Side-chain substitutions in a nanobody designed against a CRM domain-containing protein

Our target was a bacterial CRM domain-containing protein, represented by this sequence: MKPAQRAYLRRLAHPLPVTVMIGKNGLTEGILAKIEQELNAHELIKVRFLDHKDMKQSLTETIVSETGADLVAIIGHTAILFRQHADPTQRKIQV

The binder was a nanobody, numbered straight along its chain, that started as: EVQLLESGGGLVQPGGSLRLSCAASGFTFSSGVNYWVRQAPGKGPEWVSTIFGRSGTTYYADSVKGRFTISRDNSKNTLYLQMNSLRAEDTAVYYCAKEVNTSSGNRRDYRGQGTLVTVSS

Predicted complex (target, then binder):
């Protein structure tokens, strides 16, 4: 992902709500399924670490590798993730 | 080194069926974004179908919905495309592809050499 695309996506993500939260049970199969669902629905999402904050980098690496999403940024305890819809005609965010 | 190798293409009559296979080495189809793209002679590439490795969620181009099915066999590390009710317009070189991303922002797209599918009376 090019730096300009990352900066644009970060600006676009600023007003968005957090839709996925990672708590004490960590990155479960259920949480990965929810991340997948949110990426399919919105393409650009925020995931917040309520626990495991010392592991957020490694957990984010797992999320990215498992879902194929791009990491836009980690700001505080929130990871901003982007994945375009698989069908190009349904993409909502152009980069 | 990562490699993708497609097979199963050939000549088939309209209405017929083929199953394409894609063998992978250096990575698995159990993660990331795994997809088929096709390119007809003289045309640009056209996305056909995607299966997300972790969830197994599938998507299809409108032109192939109801006729094509993407799947994988993780034990054989193989991606499949079952193509039914084939039409002349499905004639193309079919490529299996994979997108891999890292948290550092490195994106790698891998594509095989392709396998030719010809649908002709």
């Amino acid at each position: 992902m090019k730096p300009a695309q990352r900066a644009y996506l970060r600006r676009l993500a600023h007003p968005l709500p957090v839709t996925v939260m990672i708590g004490k049970n960590g990155l479960t199969e259920g949480i990965l399924a929810k991340i997948e669902q949110e990426l399919n629905a919105h393409e650009l999402i925020k995931v917040r670490f309520l626990d495991h904050k010392d592991m957020k980098q490694s957990l984010t690496e797992t999320i990215v590798s498992e879902t194929g999403a791009d990491l836009v940024a980690i700001i505080g305890h929130t990871a901003i993730l982007f994945r375009q819809h698989a069908d190009p005609t349904q993409r909502k965010i152009q980069v | 080194e990562v490699q993708l190798l497609e097979s199963g293409g050939g000549l088939v009559q309209p209405g017929g069926s083929l199953r394409l296979s894609c063998a992978a080495s250096g990575f698995t189809f159990s993660s990331g974004v795994n997809y088929w793209v096709r390119q007809a002679p003289g045309k640009g590439p056209e996305w056909v179908s995607t299966i997300f490795g972790r969830s197994g969620t599938t998507y299809y181009a409108d032109s192939v919905k109801g006729r094509f099915t993407i799947s994988r066999d993780n034990s054989k590390n193989t991606l499949y495309l079952q193509m039914n009710s084939l039409r002349a317009e499905d004639t193309a070189v079919y490529y299996c592809a994979k997108e891999v991303n890292t948290s550092s922002g490195n994106r790698r797209d891998y594509r095989g050499q392709g396998t030719l599918v010809t649908v002709s009376s």

All structures here were computed, and the effect of each substitution was judged from the predicted interface, with nothing measured.

The first trial was S31I, in the binder's CDR1, where the serine only grazed S65 and E66 on a target helix. The substitution was predicted to be neutral. Isoleucine rested against E66, and binder R107 gained a hydrogen bond to the backbone of target G68, but neither brought a clear advantage. The starting design remained the reference, meaning the best design so far, on which each new substitution was made.

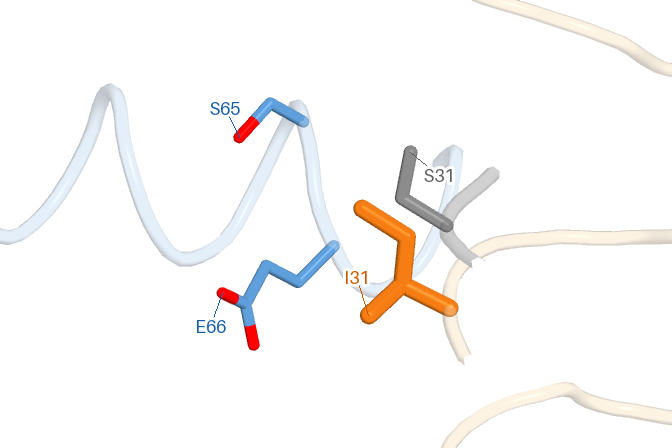
Here is S31I beside target S65 and E66, with the old side chain in gray, the new one in orange and target residues in blue. Throughout, dashed lines are the polar contacts of just the one model drawn; only those that persist from model to model count as bonds in the text.

Next came F52Y, in CDR2, where the phenylalanine lay against target R83 and A86. Predicted affinity increased sharply. Tyrosine kept the contact with R83 and formed a hydrogen bond to the backbone of A86. The two side chains differ by just a hydroxyl, so the likely advantage was a polar tip on a ring that already fitted. This variant became the reference.

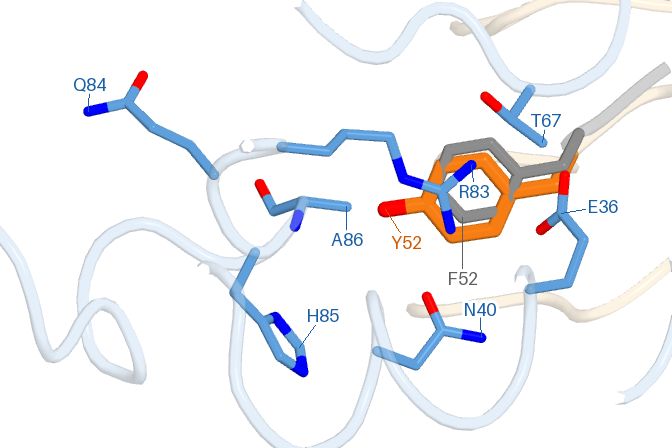
F52Y is shown among target residues including R83 and A86.

Over in CDR3, the third trial was S103I. The serine sat against target E61 and hydrogen-bonded to it through both backbone and side chain. The change was predicted to be harmless, though no improvement, and the reference stayed. Isoleucine gave up those bonds and spread across target Q57, T60, E61 and L71, so wider contact may have roughly repaid the lost polar interactions.

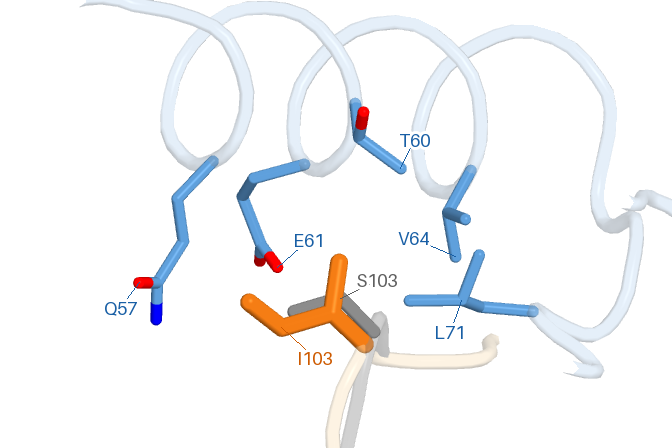
S103I appears with target Q57, T60, E61, V64 and L71.

One residue back, T102N replaced a threonine that just brushed target E61 and V64. Predicted affinity was essentially unchanged, and threonine was retained. Asparagine made the same marginal contacts, which suggests that the target had little opportunity to distinguish these two small polar side chains.

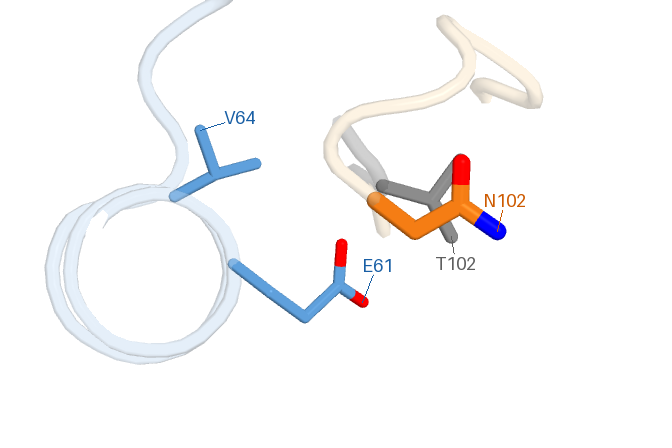
T102N is drawn next to target E61 and V64.

Its neighbor was then changed by N101Y. This asparagine touched target V64 and made hydrogen bonds to D70 and the backbone of A69. The variant was predicted to bind far worse and was dropped. It could not be placed on the target with confidence, so there were no new contacts to interpret. Plausibly, a large ring could not reproduce the bonds of a compact amide so close to the target's main chain.

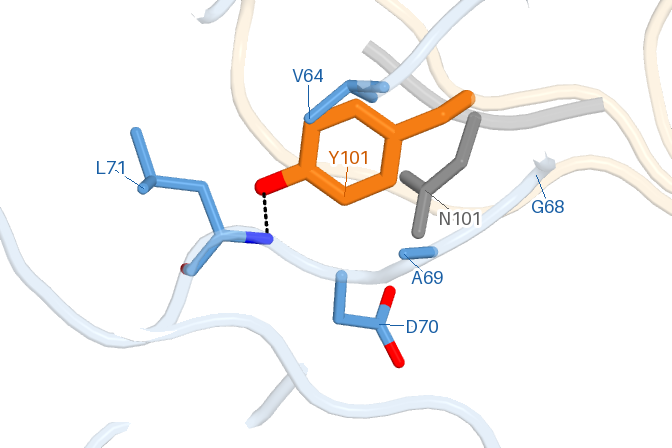
N101Y is shown with target residues including V64, A69 and D70.

Back in CDR1, the sixth trial was S31G. In the current reference, the serine leaned on target E66. This substitution was predicted to be harmful, and it was set aside. Glycine hardly reached E66, and binder S55 lost a hydrogen bond to target E36, although binder R107 gained one to the backbone of target G68. Since isoleucine had been tolerated, having some side chain here may have helped to maintain contact or steady the loop.

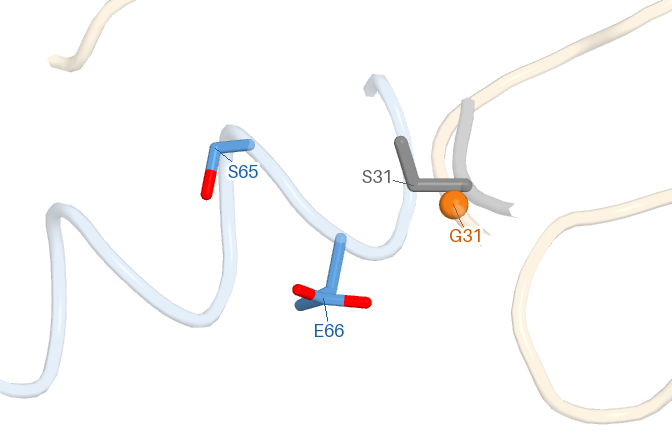
S31G appears beside target S65 and E66.

Y59A changed a CDR2 tyrosine that spanned target N40, on a helix, and H85 and A86, on a loop. Predicted affinity decreased steeply, so the tyrosine stayed. Alanine kept only a faint contact with H85. A methyl group was presumably too short to cover the surface between helix and loop as the ring had done.

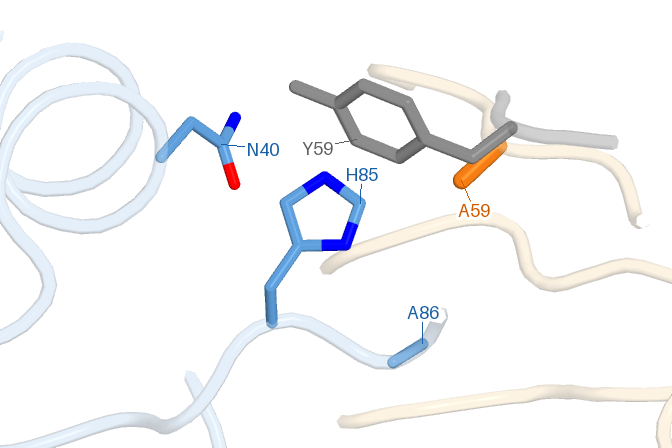
Y59A is drawn with target N40, H85 and A86.

The eighth trial, also in CDR2, was R54Y. The arginine formed salt bridges with target E29 and E66 and lay against E36. The substitution was predicted to be beneficial. Tyrosine settled against target E29, L32, A33, E36 and E66, with a hydrogen bond to E66 and another from its backbone to E36. Although this patch is acidic, it also offers nonpolar surface in L32, A33 and the glutamate stems, which a ring with a polar tip probably used better.

Contacts shifted elsewhere too. Binder S55 gained a backbone hydrogen bond to target E36, and binder R107 bonded to the backbone of target G68, while binder Y52 and S103 lost their hydrogen bonds to target A86 and E61, respectively. The reference now carried F52Y+R54Y.

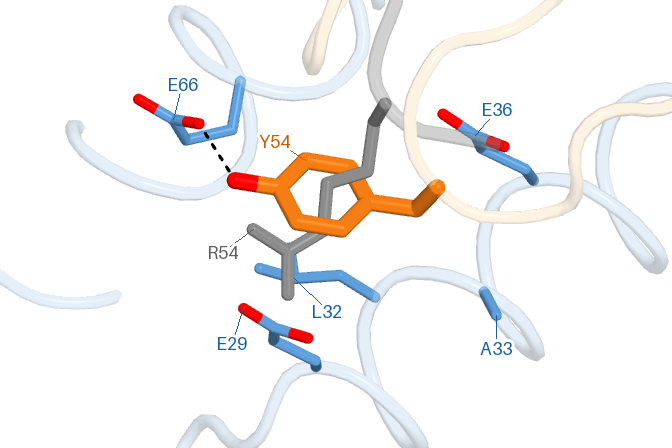
R54Y is shown among target E29, L32, A33, E36 and E66.

Y54K then exchanged that tyrosine, with its broad contact across the acidic patch, for lysine. The variant was predicted to bind worse, and the reference held. Lysine restored the salt bridges to target E29 and E66 and still touched L32 and E36, but not A33. Binder Y52 also recovered its bond to the backbone of target A86. With both arginine and lysine ranked below tyrosine, covering this patch seemed to matter more than matching its charge.

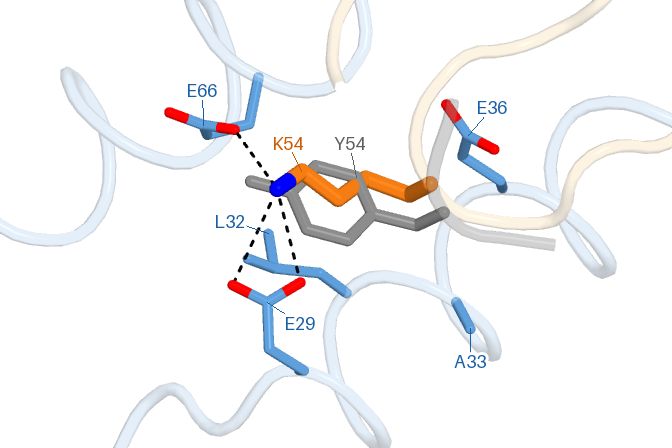
Y54K appears with target E29, L32, A33, E36 and E66.

The tenth trial was Y52A, at a tyrosine that now contacted target N40, R83 and A86. It was predicted to be strongly deleterious and was not kept. No reliable arrangement of the complex emerged, so we can only infer that removing the ring took away a central support of the CDR2 interface.

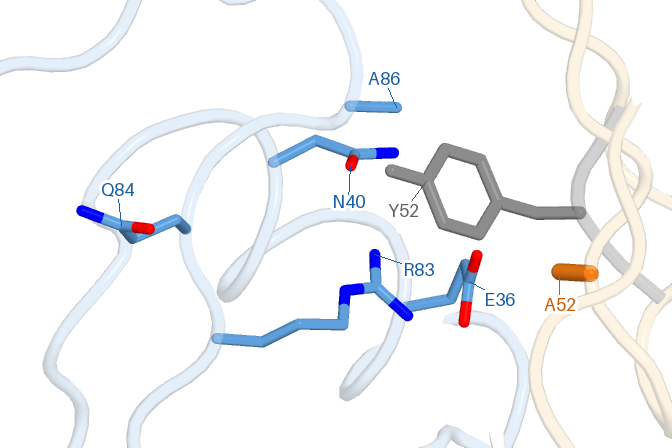
Y52A is drawn with target residues including N40, R83 and A86.

Y52V put a branched aliphatic side chain in place of the same ring and its contacts with target N40, R83 and A86. Predicted affinity decreased greatly, leaving the reference unchanged. Valine reached only R83, and binder Y54 lost some of its hold on target E29, A33 and E36. New hydrogen bonds from binder G32, Y54 and Y59 did not compensate. Hydrophobicity alone was apparently insufficient at position 52, where a ring may also have helped to seat Y54.

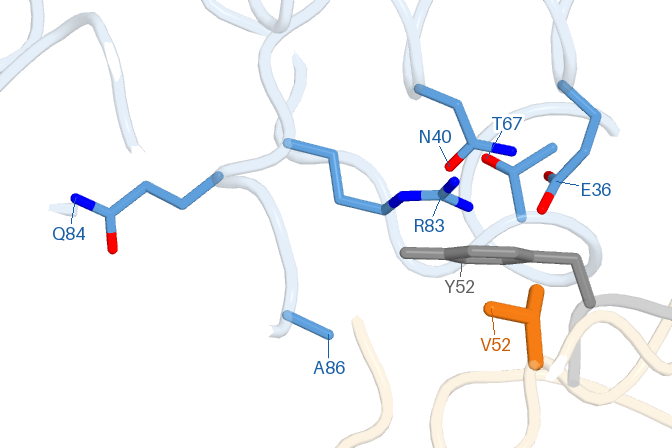
Y52V is shown near target residues including E36, N40, R83 and A86.

Further along CDR2, T57E replaced a threonine that scarcely met target N40. The change was predicted to be helpful. Glutamate lay along target Q37 and N40 and hydrogen-bonded to N40. Both partners are neutral amides, so the gain probably came from longer reach and a good hydrogen-bond acceptor. Binder S55 lost some contact with target E36, but T57E joined the reference.

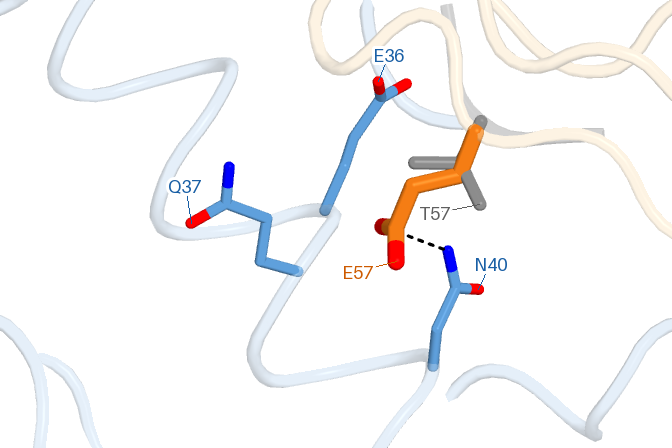
T57E appears alongside target E36, Q37 and N40.

The thirteenth trial was N101D, in CDR3. The asparagine nestled against target V64 and G68 and still bonded to D70 and the backbone of A69. This variant was predicted to bind much worse and was discarded. Its position on the target was too uncertain to read contacts from. Aspartate has nearly the shape of asparagine, but its side chain cannot donate hydrogen bonds and would bring a negative charge up to D70, either of which could explain the loss.

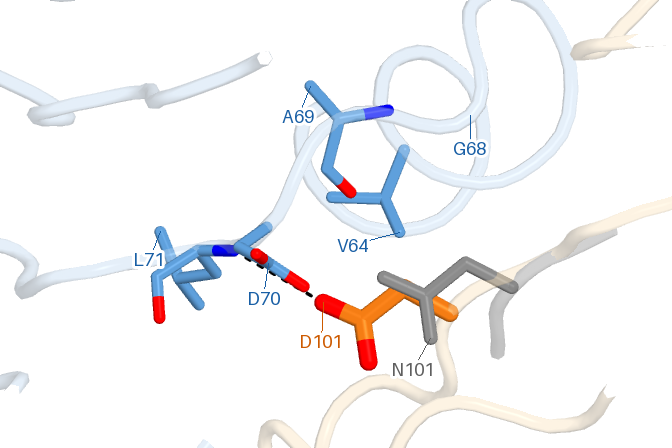
N101D is drawn with target V64, G68, A69, D70 and L71.

In the same loop, R107L replaced an arginine that made a salt bridge with target D70 and a hydrogen bond to the backbone of G68. The substitution was predicted to be very harmful, so arginine stayed. Leucine found no consistent partner, and binder Y52 lost contact with target A86. This part of the target seemed to favor a long, positively charged hydrogen-bond donor, a role leucine cannot fill.

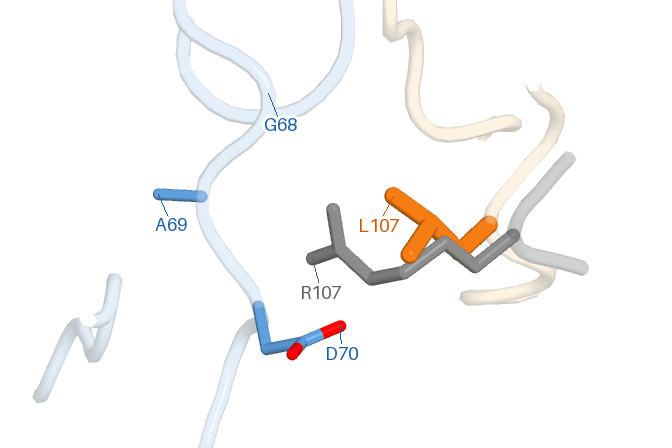
R107L is shown beside target G68, A69 and D70.

Then came T102F, at a threonine whose only contact was now a glancing one with target V64. The predicted effect was neutral, and the reference stood. Phenylalanine made no lasting contact with the target, so its bulk was probably accommodated away from the interface.

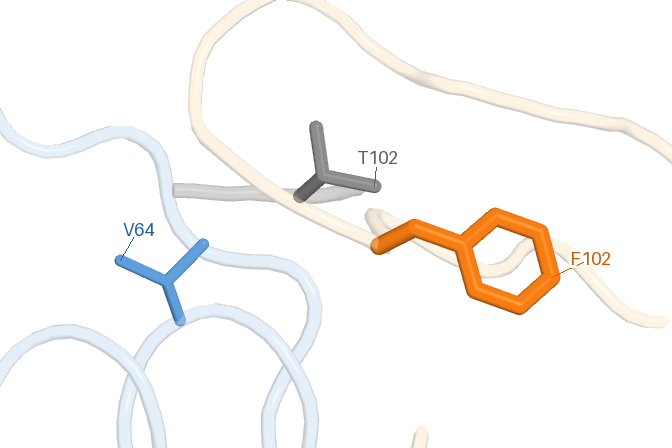
T102F appears with target V64.

T102V replaced that same threonine, at the fringe of target V64, with a side chain of similar shape. Predicted affinity decreased, and the variant was dropped. Valine had no stable target contact, and binder S103 came away from target E61. A shift in the loop is possible, but the contacts do not explain why valine was costly when asparagine and phenylalanine had been tolerated.

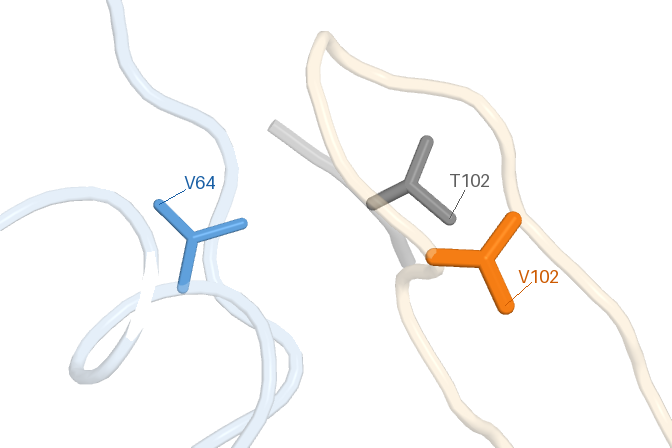
T102V is drawn near target V64.

In CDR2, E57S changed the glutamate that ran along target Q37 and hydrogen-bonded to N40. It was predicted to be deleterious, and glutamate was retained. Serine only skimmed N40. Binder S55 regained contact with target E36 and binder Y59 bonded to target N40, without making up the difference. Like threonine, serine was probably too short to engage this stretch of helix.

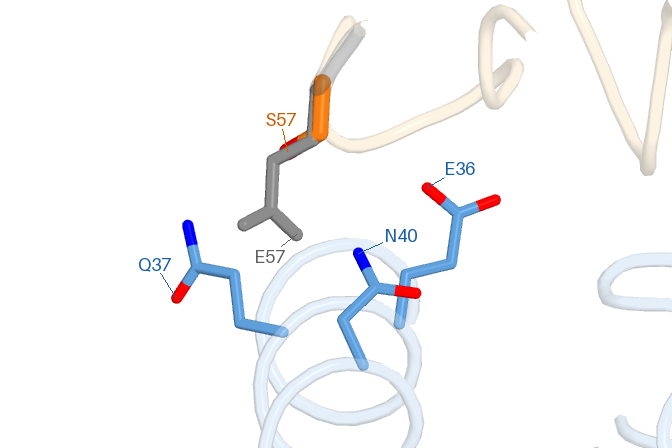
E57S is shown with target E36, Q37 and N40.

The best design overall carried F52Y+R54Y+T57E. It had a confidently modelled interface and was predicted to bind far better than the starting design. Its sequence was: EVQLLESGGGLVQPGGSLRLSCAASGFTFSSGVNYWVRQAPGKGPEWVSTIYGYSGETYYADSVKGRFTISRDNSKNTLYLQMNSLRAEDTAVYYCAKEVNTSSGNRRDYRGQGTLVTVSS

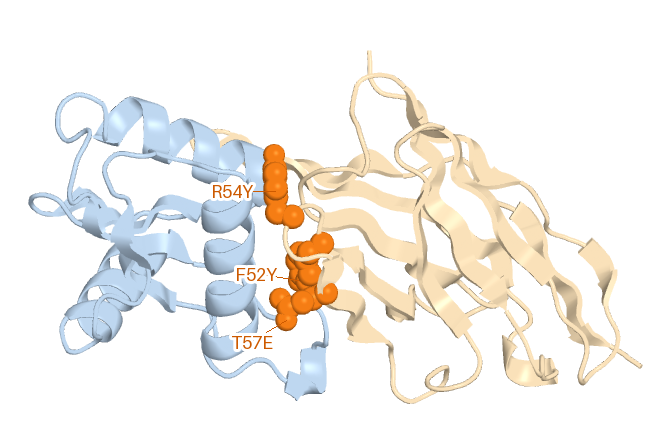
The whole final complex is shown with the target in pale blue, the binder in pale orange and the side chains that differ from the start as orange spheres.

So what did this target want from a binder? In CDR2, the predictions favored aromatic rings with polar tips: Y52 against target E36, N40, R83 and A86, Y54 across the patch around target L32 and E66, and Y59 over target N40, H85 and A86. At binder position 57, they favored a hydrogen-bond acceptor long enough to reach target Q37 and N40. In CDR3, they favored donors facing target D70 and the adjacent backbone, with a compact amide at 101 and arginine at 107. Binder G32, W47 and T50 also contacted the target but were never varied.

The predictions argued against small side chains at binder positions 52, 57 and 59, an acid or a bulky ring at 101, and leucine at 107. Positions 31, 102 and 103 tolerated some change without gaining from it, though glycine at 31 and valine at 102 lowered predicted affinity. And an acidic surface did not always call for a positive charge: arginine was favored beside target D70, but between target E29 and E66, tyrosine was predicted to bind better than either arginine or lysine.